Researcher: The target is HPr, a phosphocarrier protein from Anaerococcus. Its sequence is: MYEQKVTLTNEIGLHARPASIFIRAAVKFPCDITVEKNGRSYNAKSIMSVLSMSASNGDELIIRASGDSEEEAVKSLVEVIENKINNQ

The starting design is a 77-residue minibinder: HLSPEEAEARKEELFERFDRLAPRFYRLLRRLQWYERNAPDSGVGQRIMARLERQMRRIGAQLSAILRAITAIEAQQ

Predicted structure:
Amino acid sequence: MYEQKVTLTNEIGLHARPASIFIRAAVKFPCDITVEKNGRSYNAKSIMSVLSMSASNGDELIIRASGDSEEEAVKSLVEVIENKINNQ
Amino acid sequence: HLSPEEAEARKEELFERFDRLAPRFYRLLRRLQWYERNAPDSGVGQRIMARLERQMRRIGAQLSAILRAITAIEAQQ
């Protein structure tokens, strides 16, 4: 299991297009991937789960992966948030 | 096998469909969350939440299919 923290700094958070960007990056990896917000865990590969998380500007997320390629998956998703989502 | 230009055009159409559909999911989610906070144990509240969840599942499946189509295009490129 590998995990890393990241903070959302884009205006709309992890809604709509940002959520789609995140999920599409997550589904490329074979491992189990979750996102934690405020002590609750969400399936990073499920559009319903990610949208229901309602992550907003300023929220601190914990990206966790367990299984094959877990470290690469977490680092890639943190990079997606920092470089593709937070710049929106 | 799509050219880079054809792939980009198809993804744009799929993203436009996603953008039209996602607000409907959020509207249902906000309504569901209101009932979860304000009337979680009432019989009427439970029936309404069940209906909202069914509607959300239908829209969620459409959103998921759109994302799978985009992912498939990206995998070909």

Where does it sit?

Modeller: Two binder helices cover a mostly helical site, including the target's nonpolar Ile47, Met48 and Leu51, its charged Arg17 and Arg24, and its loop residues His15 and Ala16. All structures and outcomes here are computed, with each predicted complex judged at its interface, and none is measured.

Researcher: The first step is Tyr26Gln, in the binder's first helix. The tyrosine rests against target His15 and Leu51 and hydrogen-bonds to the Ala16 backbone.

Modeller: The predicted effect is strongly positive, and this variant becomes the parent, the design that later swaps build on. Gln26 gives up the target's Leu51 and Ala16 but stays against His15 and hydrogen-bonds to it. A slimmer polar group probably suits that histidine better.

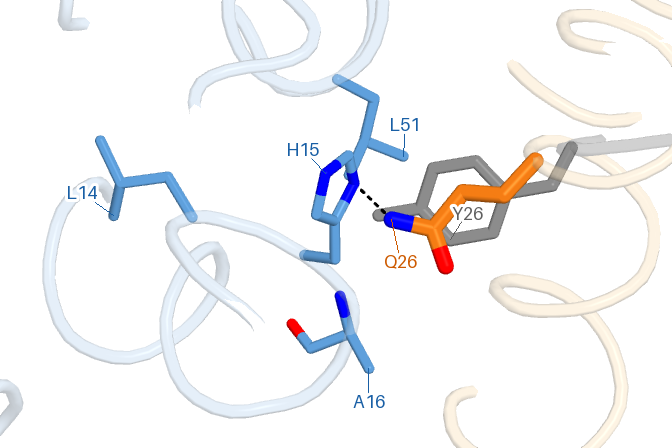
Tyr26Gln, with the old side chain gray, the new one orange, and target Leu14, His15, Ala16 and Leu51 blue. Dashes in these pictures mark polar contacts in a single prediction; the text goes by what most predictions agree on, which may be fewer bonds.

Researcher: What about Phe15Tyr, where the binder's ring lies against target Arg17?

Modeller: It is predicted to be deleterious, so Phe15 stays. The tyrosine keeps that contact and adds a hydrogen bond to target Arg24, so the contacts alone don't explain the decline.

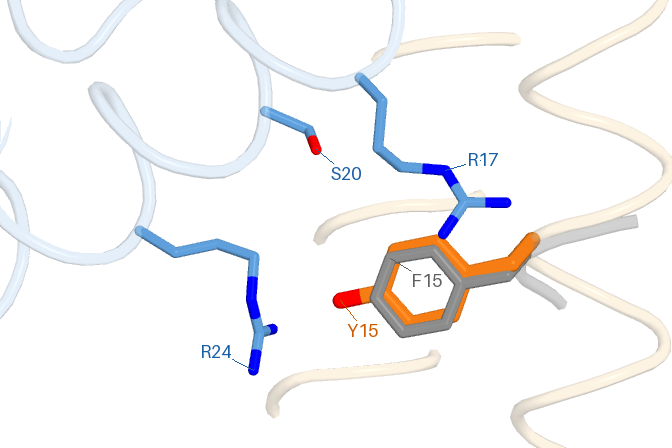
Phe15Tyr beside target Arg17, Ser20 and Arg24.

Researcher: In the binder's second helix, Leu63 meets target Ile47. How does Leu63Met fare?

Modeller: By the model, it is less likely to bind than the parent. Methionine reaches target Leu51 as well as Ile47, but binder Leu67 loses target Ile23. Branched leucine may fit the surrounding packing better.

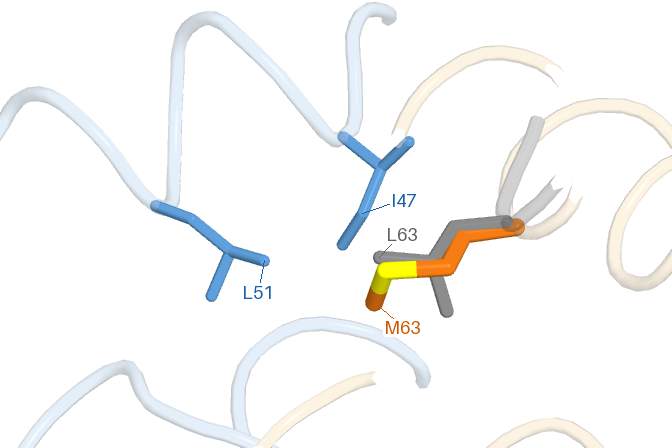
Leu63Met with target Ile47 and Leu51.

Researcher: Phe25Ser changes a first-helix ring that covers target Met48 and Leu51.

Modeller: That is predicted to be very damaging. The binder can't be placed reliably, so its new contacts are unknown. Presumably a small polar serine cannot replace the ring on this hydrophobic patch.

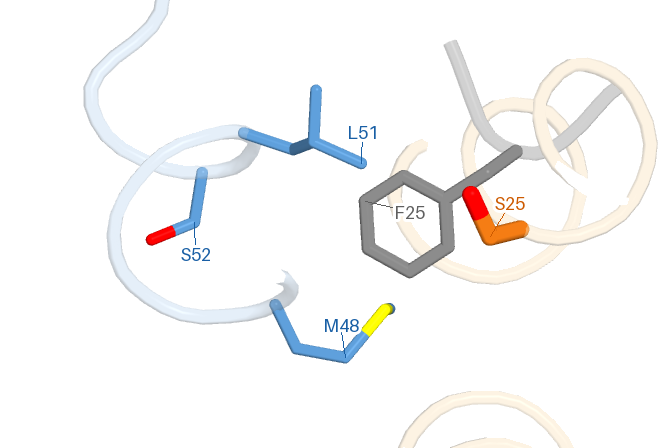
Phe25Ser near target Met48, Leu51 and Ser52.

Researcher: And Gln26Phe, replacing the parent's hydrogen-bond partner for target His15?

Modeller: It is inferior by the score. Phenylalanine touches target His15 and Leu51, as tyrosine does, but cannot make that hydrogen bond. Both rings trail glutamine, which suggests the polar contact matters more than the added packing.

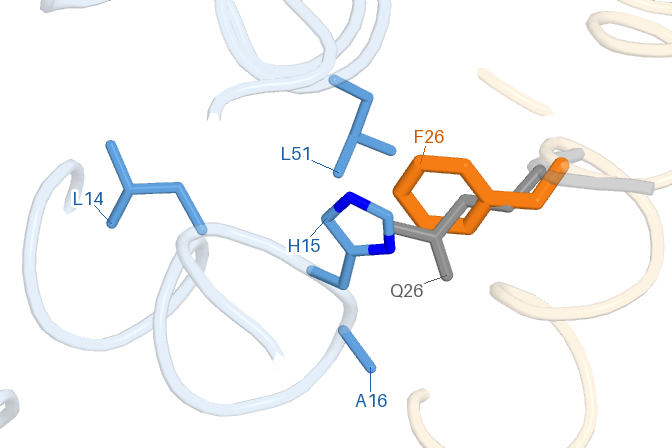
Gln26Phe alongside target His15, Ala16 and Leu51.

Researcher: Binder Ser64, on the second helix, only grazes target Ile47. What does Ser64Thr do?

Modeller: It is predicted to be neutral, and the parent stands. Threonine is just as peripheral, so its extra methyl group seems to find little to do.

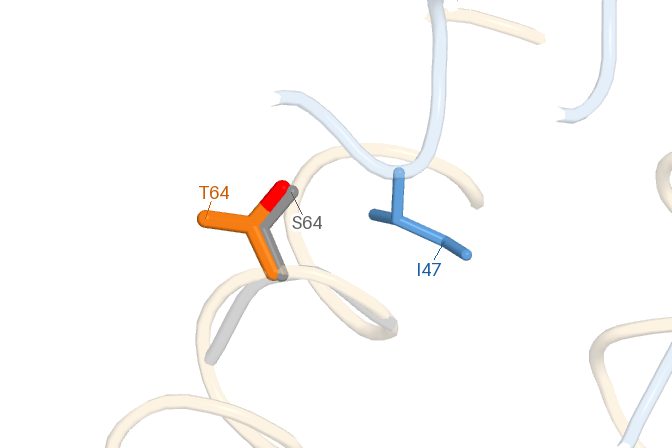
Ser64Thr next to target Ile47.

Researcher: Now Phe25Arg with Gly60Ala. The ring sits on target Met48 and Leu51, while the second-helix glycine brushes target Ile47 and Met48.

Modeller: The model makes this variant far less likely to bind. No trustworthy arrangement emerges. Putting a charge on a hydrophobic patch is a plausible cause, but the alanine's share can't be separated.

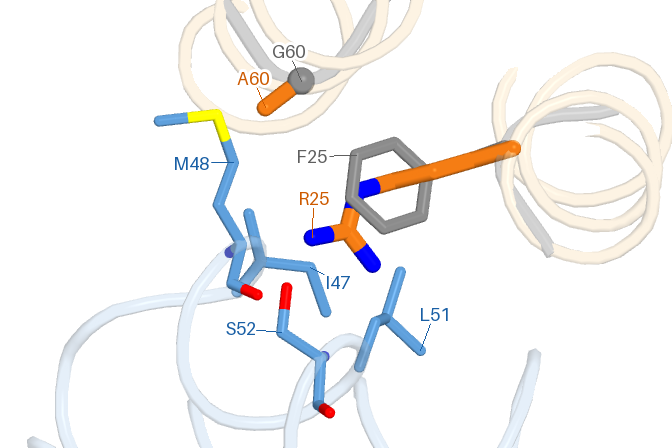
Phe25Arg and Gly60Ala laid onto the parent's pose, with target Ile47, Met48, Leu51 and Ser52.

Researcher: Phe18Tyr alters a first-helix residue nestled against target Ala16, Ser20 and Ile47.

Modeller: This swap is predicted to be beneficial and joins Gln26 in the parent. The ring keeps those contacts, and Tyr18 hydrogen-bonds to the target's Ala16 backbone. The gain likely comes from adding a polar contact without sacrificing packing.

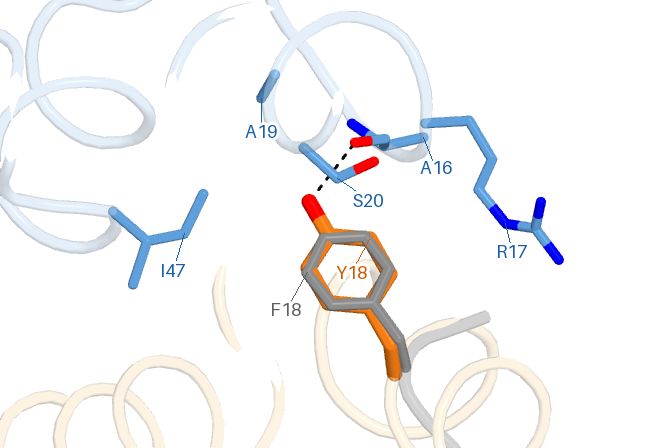
Phe18Tyr among target Ala16, Ser20 and Ile47.

Researcher: What about Phe15Met with Gln33Arg, both in the first helix? Phe15 leans on target Arg17, and Gln33 hydrogen-bonds to target Ser54.

Modeller: The pair is superior by the score, and both carry forward. Met15 contacts target Arg17 and Ser20, while Arg33 hydrogen-bonds to the target's Ser52 backbone. Elsewhere, binder Arg57 picks up target Met48, and binder Thr71 meets target Arg24 and Val27. The broader interface may explain the gain, though neither swap can be credited alone.

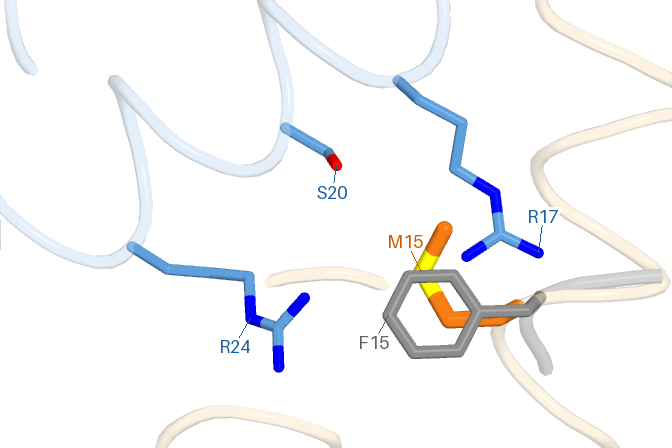
Phe15Met facing target Arg17, Ser20 and Arg24.

Researcher: The next step combines Asp19His and Glu74Asn. These acids, one on each binder helix, form salt bridges with target Arg17 and Arg24, respectively.

Modeller: The predicted effect is strongly negative. His19 still touches target Arg17, Asn74 has no lasting partner, and both bridges are gone. Binder Met15 also loses that arginine. Charge pairing probably matters, but this step doesn't show which bridge matters more.

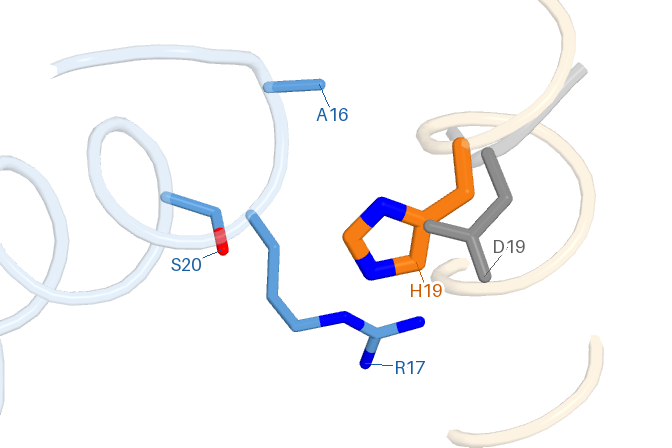
Asp19His with target Ala16, Arg17 and Ser20.

Researcher: How does Ser64Thr do in the current parent, where the serine still skims target Ile47?

Modeller: It is predicted to be tolerated, with no real gain, so serine stays. Threonine again makes only marginal contact. Binder Arg57 loses target Met48, apparently at little cost.

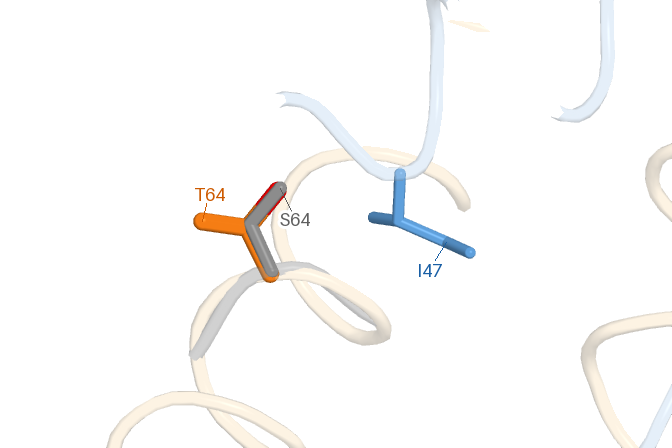
Ser64Thr beside target Ile47.

Researcher: Binder Ile70, in the second helix, lies along target Arg24. And Ile70Asn?

Modeller: That variant is less likely to bind, by the model. Asparagine hydrogen-bonds to the arginine, but binder Thr71 loses target Arg24 and Val27. Arginine has a nonpolar stem, and packing against it may be worth more than the new bond.

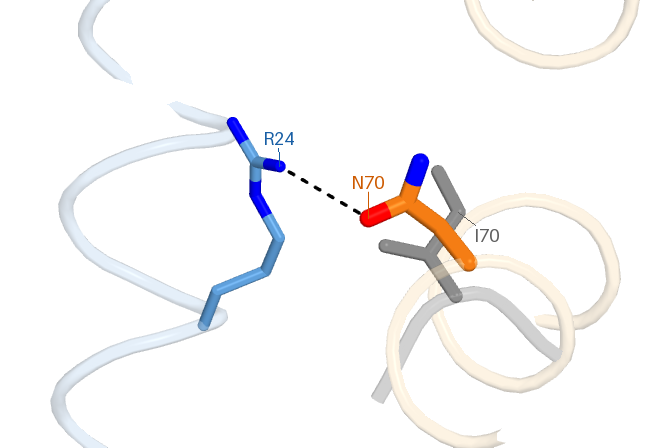
Ile70Asn next to target Arg24.

Researcher: Take Phe25Ile with Arg57Lys. Both old residues touch target Met48, and the ring also touches Leu51.

Modeller: Together they are predicted to be deleterious. Ile25 retains both target partners, whereas Lys57 makes no consistent contact. Isoleucine may cover the patch less fully than a ring, although the lysine could also be responsible.

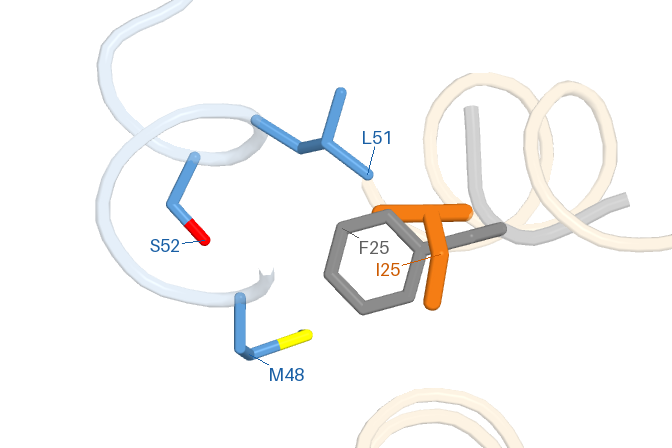
Phe25Ile near target Met48, Leu51 and Ser52.

Researcher: What happens with Leu29Ala and Ile70Asp? The first-helix leucine presses on target Ser52, and the isoleucine on target Arg24.

Modeller: By the score, the result is far inferior to the parent. Ala29 hardly reaches the serine, and Asp70 forms a salt bridge with the arginine. Binder Leu63 and Leu67 lose target Ile47 and Ser20, respectively. Lost packing seems to outweigh the new charge pair, with the blame unresolved between the swaps.

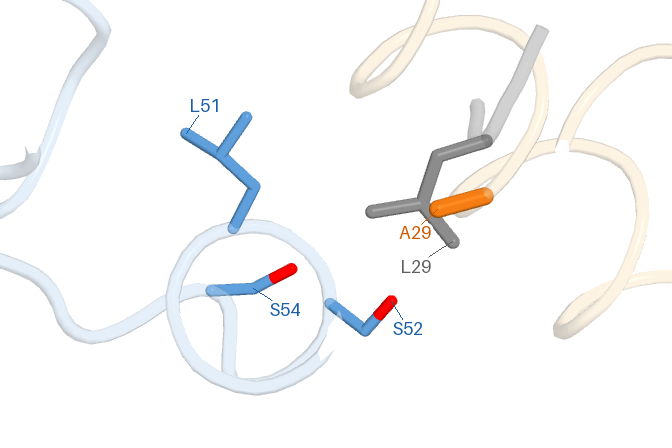
Leu29Ala alongside target Leu51, Ser52 and Ser54.

Researcher: Then Gln26His with Ser64Tyr. The glutamine hydrogen-bonds to target His15, and the serine sits at the fringe of target Ile47.

Modeller: This combination is predicted to be highly damaging. His26 contacts target His15 and Leu51 without the hydrogen bond, and Tyr64 only brushes target Val27, Lys45 and Ile47. That fits a preference for glutamine over rings at binder position 26, though the bulky tyrosine may contribute.

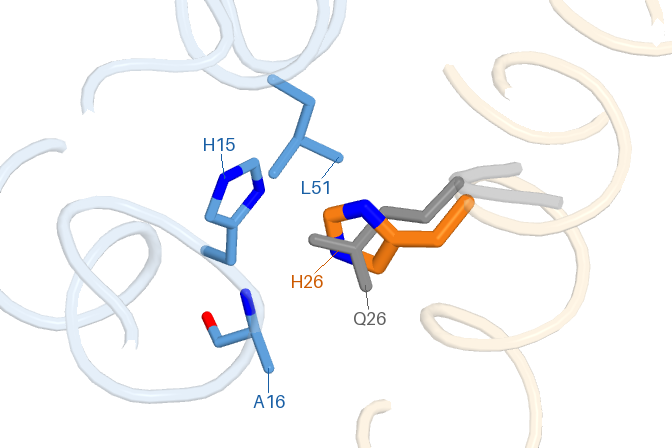
Gln26His with target His15, Ala16 and Leu51.

Researcher: How about Phe25Gly, at the ring over target Met48 and Leu51?

Modeller: The predicted effect is negative. Gly25 scarcely meets the methionine. Binder Leu29 takes up both target residues, while binder Gln26 lets go of target His15. The leucine may partly compensate, but it is unclear why glycine costs less here than serine does in the earlier parent.

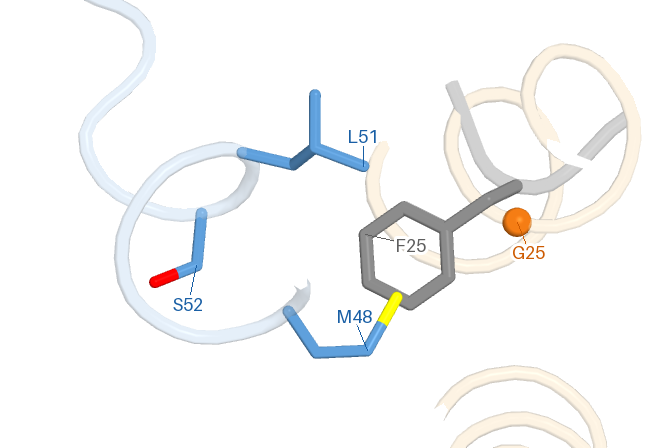
Phe25Gly facing target Met48, Leu51 and Ser52.

Researcher: And Gly60Leu, where the glycine lightly touches target Ile47 and Met48?

Modeller: It is much less likely to bind, by the model. Leu60 settles against target Met48, while binder Phe25 and Arg57 both lose that residue. The larger side chain probably crowds out existing contacts.

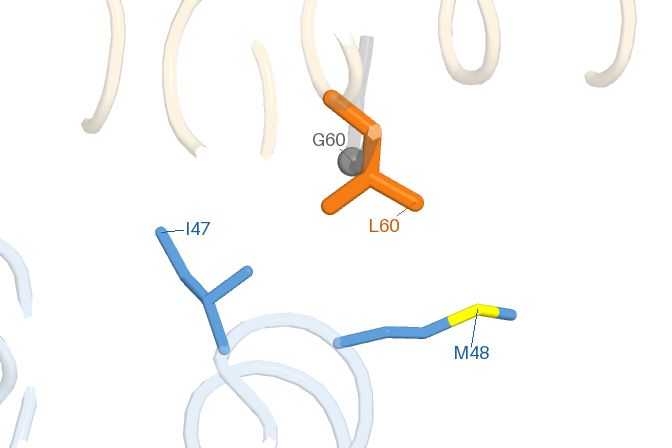
Gly60Leu beside target Ile47 and Met48.

Researcher: Which design ranks highest overall?

Modeller: The one carrying Phe15Met, Phe18Tyr, Tyr26Gln and Gln33Arg. It is far superior to the start by the score, and its interface is predicted with confidence. Its sequence is: HLSPEEAEARKEELMERYDRLAPRFQRLLRRLRWYERNAPDSGVGQRIMARLERQMRRIGAQLSAILRAITAIEAQQ

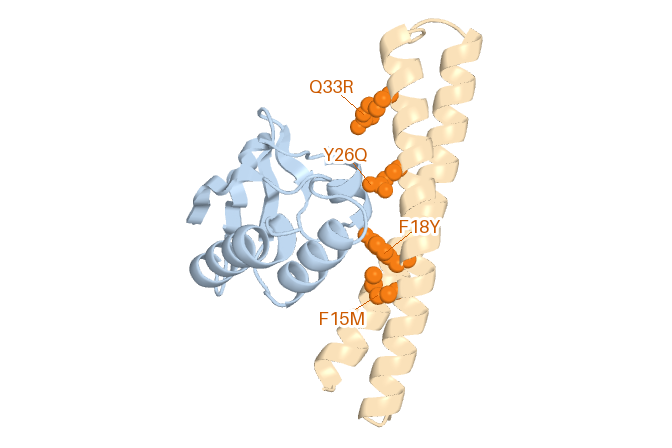
The final complex, with the target pale blue, the binder pale orange, and side chains that differ from the start as orange spheres.

Researcher: So what does this target want from a binder?

Modeller: The predictions favor a hydrophobic center, with binder Phe25 over target Met48 and Leu51, and binder Leu63 and Leu67 on target Ile47. Binder Gly60 appears to leave room for that packing. At the target's loop, they favor hydrogen bonds from binder Gln26 to His15 and from binder Tyr18 to the Ala16 backbone. The target's Arg17 and Arg24 seem to want both acidic partners, binder Asp19 and Glu74, and nonpolar neighbors, binder Met15 and Ile70. The acids are supported only as a pair, as are binder Met15 and Arg33.

In the binder, the predictions argue against shrinking Phe25, placing a ring at 26, adding bulk at 60 or making 70 polar. Position 64 accepts serine or threonine. A new hydrogen bond or salt bridge is no guarantee of a predicted gain, especially when existing packing is lost along the way.